Student: The target is the ribosomal protein S18 acetylase RimI-like enzyme from Paenibacillus, with this sequence: MEIVPYERRYLADVAELVADLGYPIGAEETASRIAALETEDTVQTYVAVRGESGLAVGLICLRLLRALEYANPIAQVSLLVVKEEEQGVGIGQALMAFADQWAIRAGAESVVLTSGIKPERERAHAFYKRQGYAVTGYRFGKSLT

The starting design is a 67-residue minibinder: SIDFEKVGATEDEREKFLKLFKQFIEDAEKTGNKRKAFREFRVKLRKKLPTEKAVDLILQVMNQYMN

Folding the sequences together gives this model.
């Protein structure tokens, strides 16, 4: 298994992973959104690929953020998903370790993410805590529609 | 329908695709697990055809049969 930048040849696999996360938007829309996001050097999409099959079985989206109160960039894991059949064998941990190294190379001092407070997210929350993440605040949202 | 001309598929490549596509449909119906059958189809097709042709055909199948 290796972690590589997203490429079109992984699009079907990635669209399936995005659908698994709850966003069944299809391949064409998935490609369009990835392309739009990656117009900035500060946003990158990576996949975990099985060597035997060539399938992408994991997906991580990373971005750099700057804010007035921080001297250096903050890295964000904006999306992480592993195919259900491939969970429990360390792919998620490998993607998160990759994110740490990516963030270090980019000069970031910390990595952040947000996850919903819904009951079905409890396994994800436990996983993030095992990766060294701590809850540091609340996210407030407001609909404008 | 699959557009083999747009992909530039040879007659042999079309025959390999059709055999694997039939297996995909049969497996999906037999097991009730369309996503798993499609995953196996993607793996097999990538081994039988050049990468770019396989990717193009896979995306056509996904758009027509998996949505």
């Amino acid at each position: 298994m290796e972690i590589v930048p997203y490429e079109r040849r992984y699009l079907a696999d990635v669209a399936e992973l995005v659908a698994d996360l709850g966003y069944p938007i299809g391949a064409e829309e998935t490609a369009s959104r990835i392309a739009a996001l990656e117009t900035e050097d500060t946003v990158q999409t990576y996949v975990a690929v099985r060597g035997e099959s060539g399938l992408a079985v994991g997906l991580i989206c990373l971005r750099l953020l700057r804010a007035l109160e921080y001297a250096n960039p903050i890295a964000q894991v904006s999306l992480l998903v592993v195919k259900e059949e491939e969970q429990g064998v360390g792919i998620g941990q490998a993607l998160m370790a990759f994110a740490d190294q990516w963030a270090i190379r980019a000069g970031a001092e910390s990595v952040v993410l947000t996850s919903g407070i819904k009951p079905e997210r409890e396994r994800a929350h436990a996983f993030y805590k095992r990766q060294g993440y701590a809850v540091t605040g609340y996210r407030f949202g407001k609909s404008l529609t | 329908s699959i557009d083999f001309e747009k992909v530039g598929a040879t007659e042999d490549e079309r025959e390999k695709f059709l055999k694997l596509f039939k297996q995909f449909i049969e497996d999906a119906e037999k097991t009730g697990n369309k996503r798993k059958a499609f995953r196996e189809f993607r793996v097999k097709l990538r081994k039988k055809l050049p990468t770019e042709k396989a990717v193009d055909l896979i995306l056509q199948v996904m758009n027509q049969y998996m949505n």

Tutor: All the structures and changes in binding we discuss are computational predictions, not measurements.

Student: What happens with R to N at position 42, in the binder's second helix?

Tutor: R42 forms salt bridges with the target's D13 and E16. The swap is predicted to destabilize the complex greatly. Asparagine keeps a hydrogen bond to D13, but it is shorter and neutral, which probably makes it a poor partner for this acidic patch.

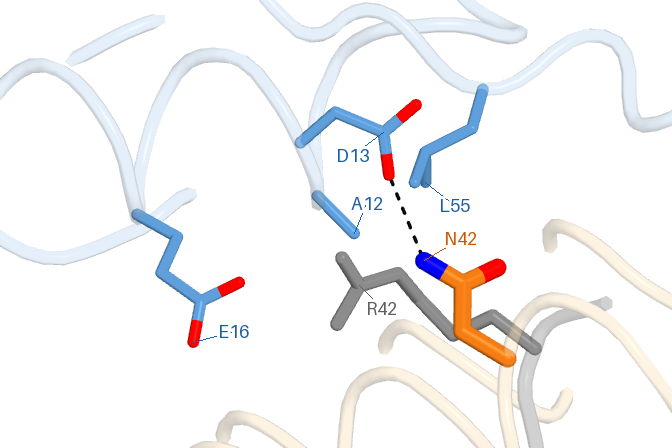
R to N at binder position 42 near target A12, D13, E16 and L55, with the old side chain gray, the new one orange and target residues blue. These views use one predicted model apiece and draw its polar contacts as dashes; only those that persist from model to model count as bonds in the text.

Student: How about D to L at position 56, in the third helix?

Tutor: D56 makes a salt bridge with the target's R8. The predicted effect is strongly negative. Leucine finds no lasting contact with the target, and although the binder's R39 gains a salt bridge to target E16, that apparently cannot make up for the lost charge pair.

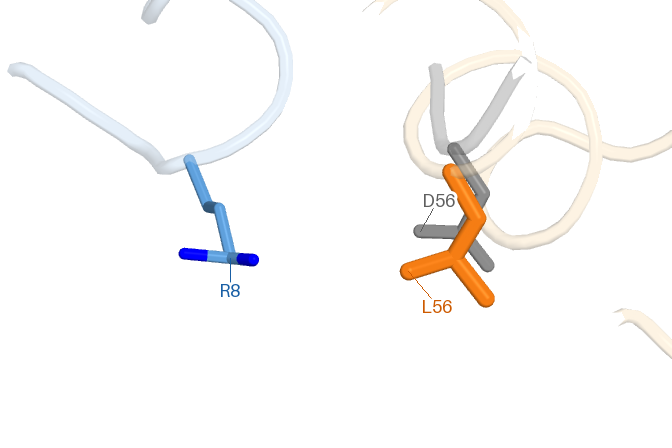
D to L at binder position 56, beside target R8.

Student: And R to L at position 35, back in the second helix?

Tutor: R35 pairs with the target's acidic D20. This candidate is predicted to destabilize the complex. Leucine only grazes target E16, and the binder's M62 loses contact with target A15. The likely cost is the salt bridge, which a hydrocarbon side chain cannot form.

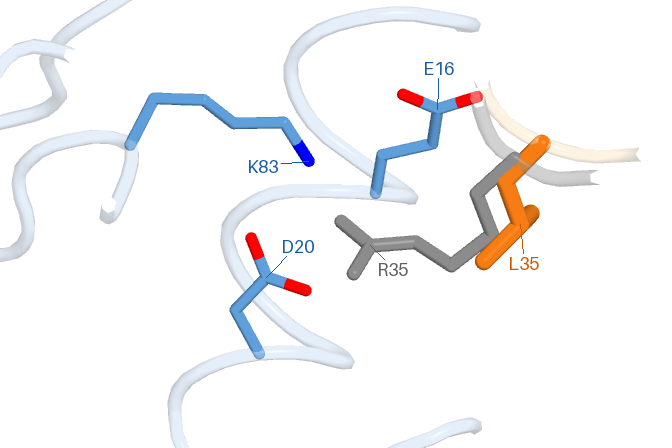
R to L at binder position 35, with target E16, D20 and K83.

Student: What does R to F at position 39 do, a turn further along?

Tutor: R39 rests against the target's L55 and forms a salt bridge with its E85. The predicted effect is positive, so this becomes the best design so far. Phenylalanine lies against target L55 and K83, while the binder's R46 gains contact with L55 and loses its salt bridge to D13. A ring covering leucine and the hydrocarbon stem of lysine seems worth more here than the charge.

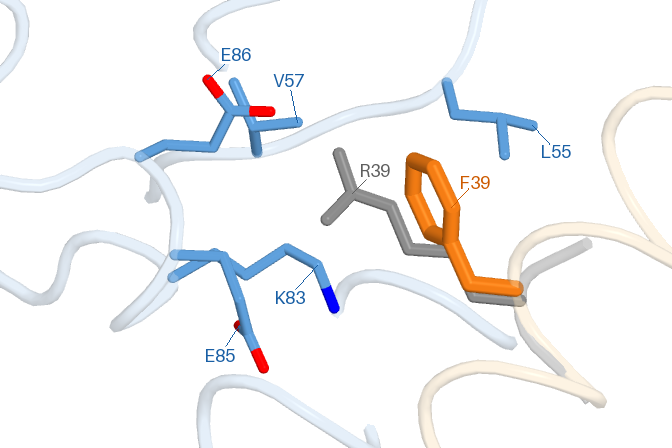
R to F at binder position 39, with target L55, V57, K83, E85 and E86.

Student: With F39 carried forward, what about R to Y at position 42?

Tutor: In this design R42 touches the target's L55 as well as pairing with D13 and E16. A large destabilization is predicted. No reliable binding arrangement emerges, so I cannot describe new contacts, but tyrosine, like asparagine, lacks the positive charge those acids probably need.

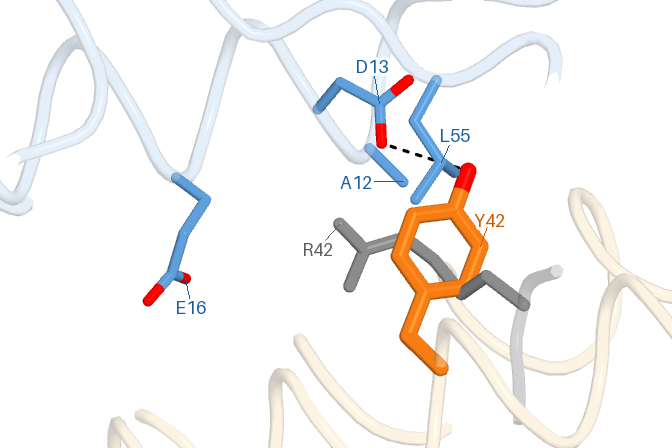
R to Y at binder position 42, with target A12, D13, E16 and L55.

Student: How does M to V at position 62 fare?

Tutor: M62, in the third helix, lies across the target's A12 and A15. The predicted effect is very negative, and the binder's placement becomes uncertain. Valine may be too short to reach those small alanines, and its branching near the backbone also suits a helix less well.

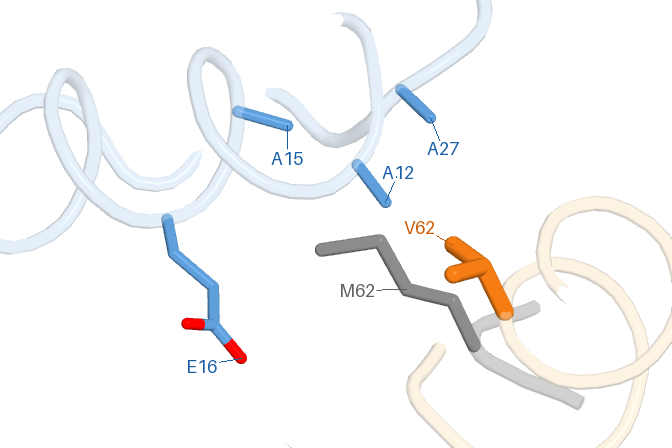
M to V at binder position 62, with target A12, A15, E16 and A27.

Student: And L to F at position 59, a turn earlier?

Tutor: L59 nestles against L11 and A12 on a target helix. Phenylalanine is predicted to destabilize the complex severely, leaving no dependable picture of the interface. Both residues are hydrophobic, so shape is the likelier problem: a rigid, flat ring may not fit where leucine does.

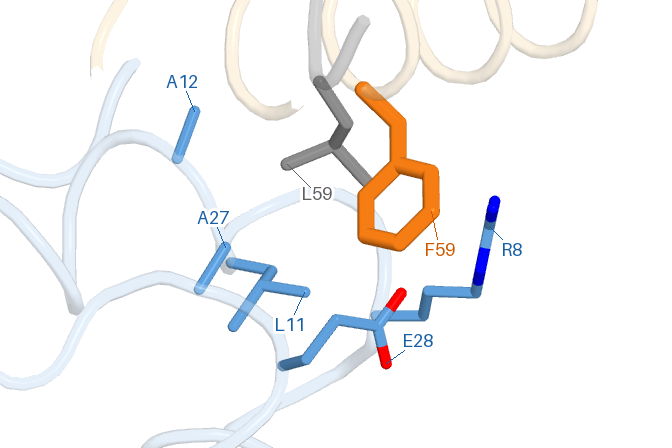
L to F at binder position 59, with target R8, L11, A12, A27 and E28.

Student: What about F to S at position 38, in the second helix?

Tutor: F38 only brushes the target's E16. The predicted effect is strongly negative. Serine makes no stable target contact, and the binder's M62 comes away from target A15. So faint an original contact hardly explains the loss; perhaps the ring supports the binder's own helix packing.

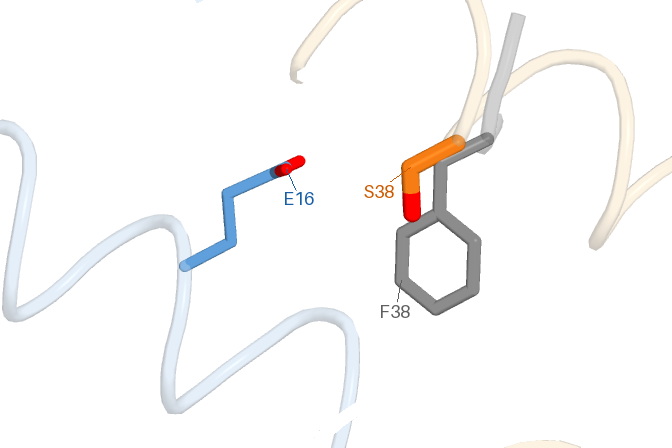
F to S at binder position 38, beside target E16.

Student: And F to Y at position 38?

Tutor: The starting point is the same ring skimming target E16. Tyrosine is predicted to destabilize the complex, though less than serine. It actually sits more fully against E16, so the contacts do not explain this. Keeping the ring may preserve some internal packing, with the hydroxyl poorly accommodated.

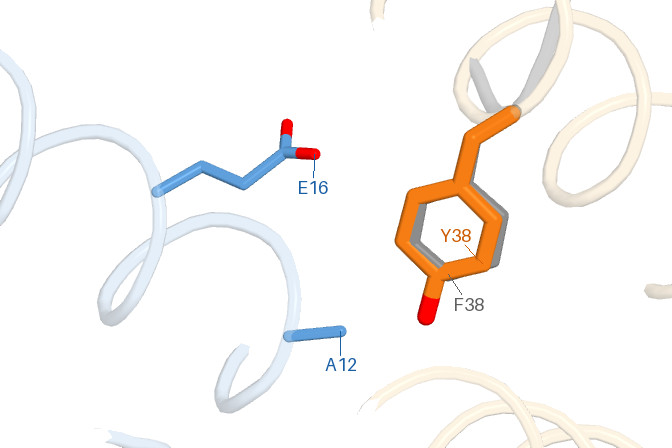
F to Y at binder position 38, with target A12 and E16.

Student: What comes of L to W at position 59?

Tutor: This again replaces the leucine lying on target L11 and A12. The predicted effect is heavily negative, and the binder has no convincing placement. Together with phenylalanine, that suggests the site has little room for aromatic bulk.

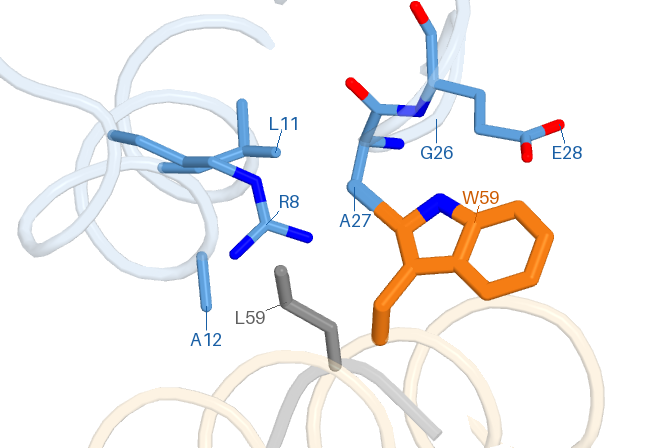
L to W at binder position 59, with target R8, L11, A12, G26, A27 and E28.

Student: How about D to G at position 56?

Tutor: Here the aspartate paired with target R8 gives way to no side chain at all. The swap is predicted to destabilize the complex, although less than leucine. Glycine makes no persistent target contact either. The lost salt bridge is the probable shared cause; why leucine costs more is unclear.

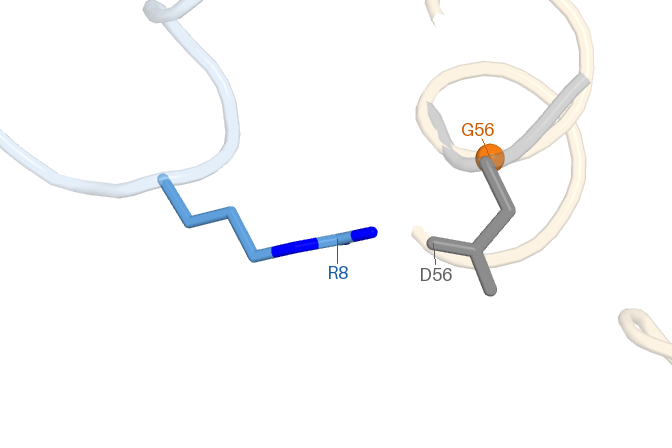
D to G at binder position 56, beside target R8.

Student: And next door, V to T at position 55?

Tutor: The binder's V55 leans on the target's R9. Threonine is predicted to stabilize the complex, and joins F39 in the best design so far. It touches both R8 and R9. The binder's T51 also meets R9, and R46 gains a hydrogen bond to that residue's backbone, though it comes near its positive charge too. Threonine keeps valine's shape while adding a hydroxyl, which plausibly suits these polar surroundings.

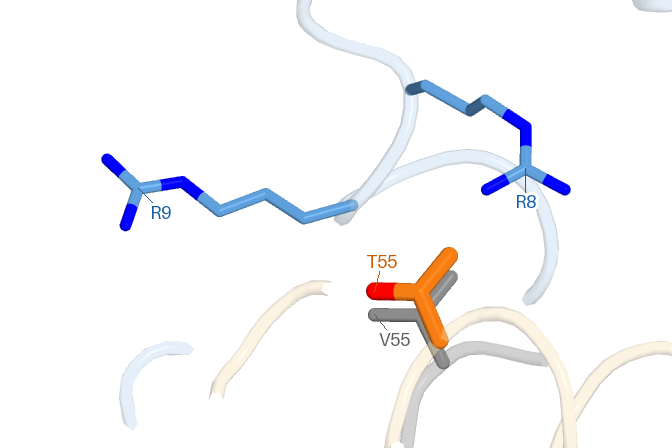
V to T at binder position 55, with target R8 and R9.

Student: Building on that, what does F to Y at position 39 do?

Tutor: F39 covers the target's L55 and K83. The predicted effect is essentially neutral, so phenylalanine stays. Tyrosine touches the same residues, which suggests that the ring does the work and the hydroxyl adds little.

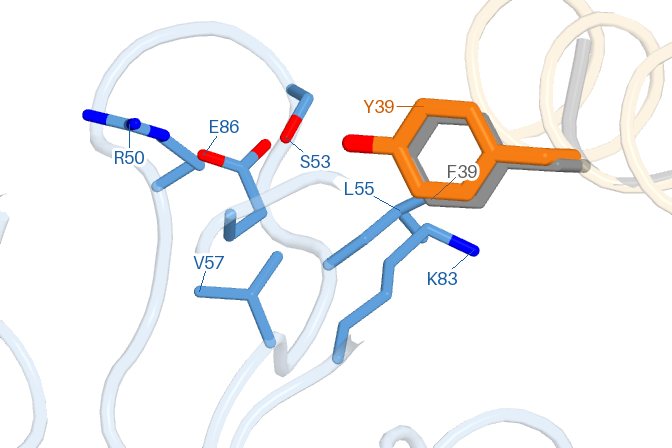
F to Y at binder position 39, with target R50, S53, L55, V57, K83 and E86.

Student: What about L to E at position 59?

Tutor: L59 still supplies hydrophobic contact with target L11 and A12. Glutamate is predicted to destabilize the complex sharply, with no trustworthy bound arrangement. Pressing a charge against nonpolar residues is probably costly. With the aromatic swaps, this implies that both shape and hydrophobicity matter here.

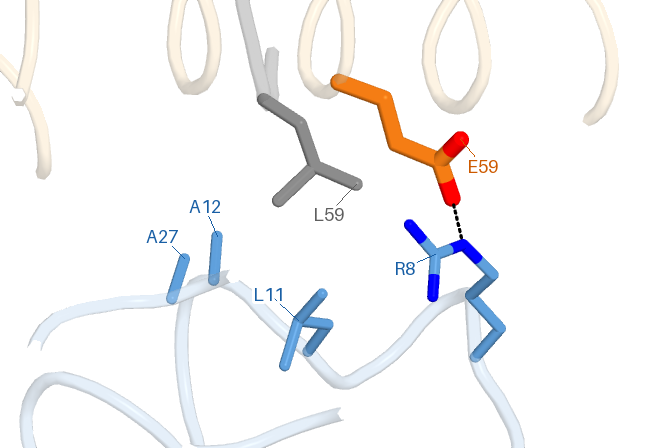
L to E at binder position 59, with target R8, L11, A12 and A27.

Student: And F to W at position 39?

Tutor: The phenylalanine being replaced rests on target L55 and K83. The predicted effect is positive, and W39 with T55 is now the best design so far. Tryptophan keeps those contacts and extends to V57, on the same target strand as L55. Its broader ring system likely covers more nonpolar surface than phenylalanine or tyrosine can.

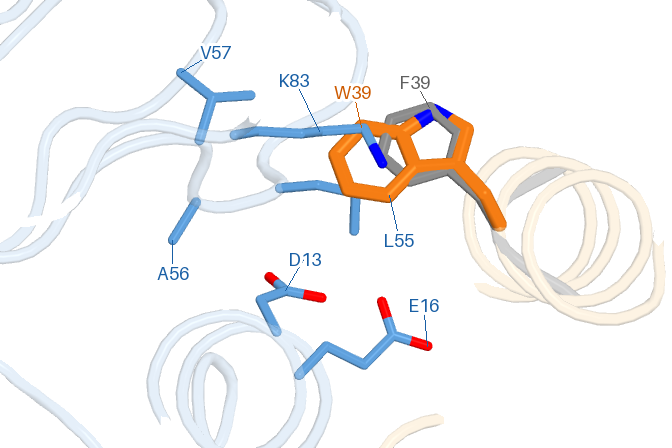
F to W at binder position 39, with target D13, E16, L55, A56, V57 and K83.

Student: How does R to L at position 46, in the second helix, turn out?

Tutor: R46 hydrogen-bonds to the backbone of target R9 and G54 and lies against R9 and L55, with its charge close to that of R9. Predicted stability hardly changes, and arginine is kept. Leucine makes only glancing contact with R9 and L55. Relief from charge repulsion may offset the lost hydrogen bonds and packing.

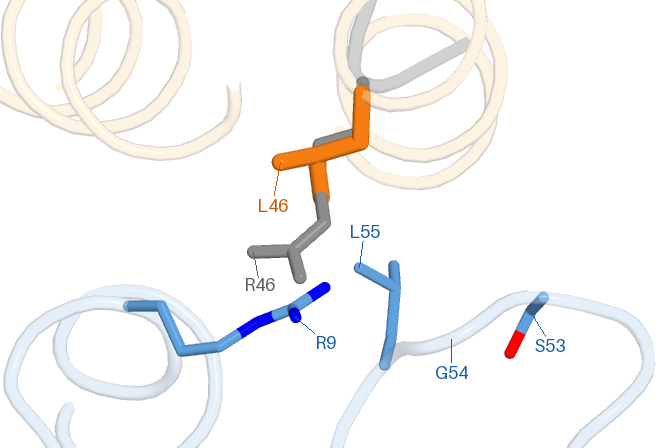
R to L at binder position 46, with target R9, S53, G54 and L55.

Student: And R to L at position 42?

Tutor: R42 still bridges to target D13 and E16 while touching L55. The predicted effect is strongly negative. Leucine retains only the L55 contact. The binder's R46 picks up a salt bridge to D13 but loses its hydrogen bond to G54 and moves off R9's charge, while M62 gains contact with target E16 and R35 stops resting on it. As with asparagine and tyrosine, the missing positive charge is the likely cause.

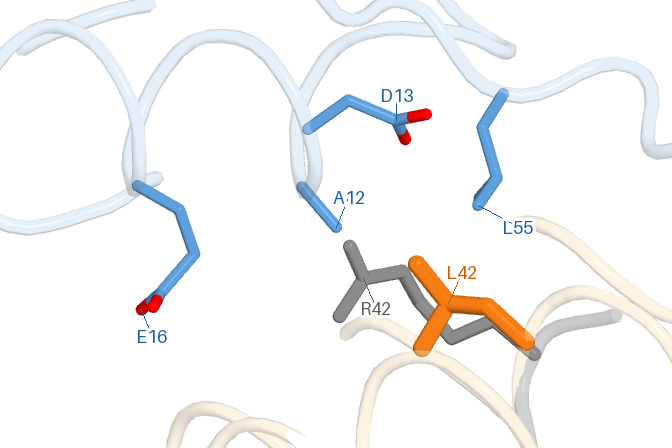
R to L at binder position 42, with target A12, D13, E16 and L55.

Student: Which design is best overall?

Tutor: The one with W39 and T55, which is predicted to form a much more stable complex than the starting design, with a confidently modelled interface. Its sequence is: SIDFEKVGATEDEREKFLKLFKQFIEDAEKTGNKRKAFWEFRVKLRKKLPTEKATDLILQVMNQYMN

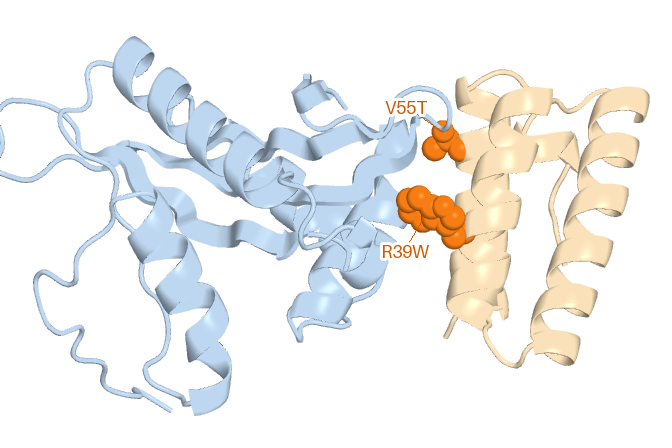
The whole final complex, with the target pale blue, the binder pale orange and the side chains that differ from the start as orange spheres.

Student: So what does this target want from a binder?

Tutor: The predictions favor matched charges along its helical face: arginine at binder position 42 for D13 and E16, arginine at 35 for D20 and E16, and aspartate at 56 for R8. They favor leucine at 59 and methionine at 62 over the target's nonpolar L11, A12 and A15. A broad aromatic at 39, tryptophan above all, suits the target's L55, V57 and K83, and a small polar threonine at 55 suits its R8 and R9. Position 46 tolerates leucine despite arginine's hydrogen bonds, whereas 38 prefers phenylalanine despite scant target contact.

The predictions argue against neutral replacements at 35, 42 or 56, aromatic or acidic residues at 59, valine at 62, and serine or tyrosine at 38.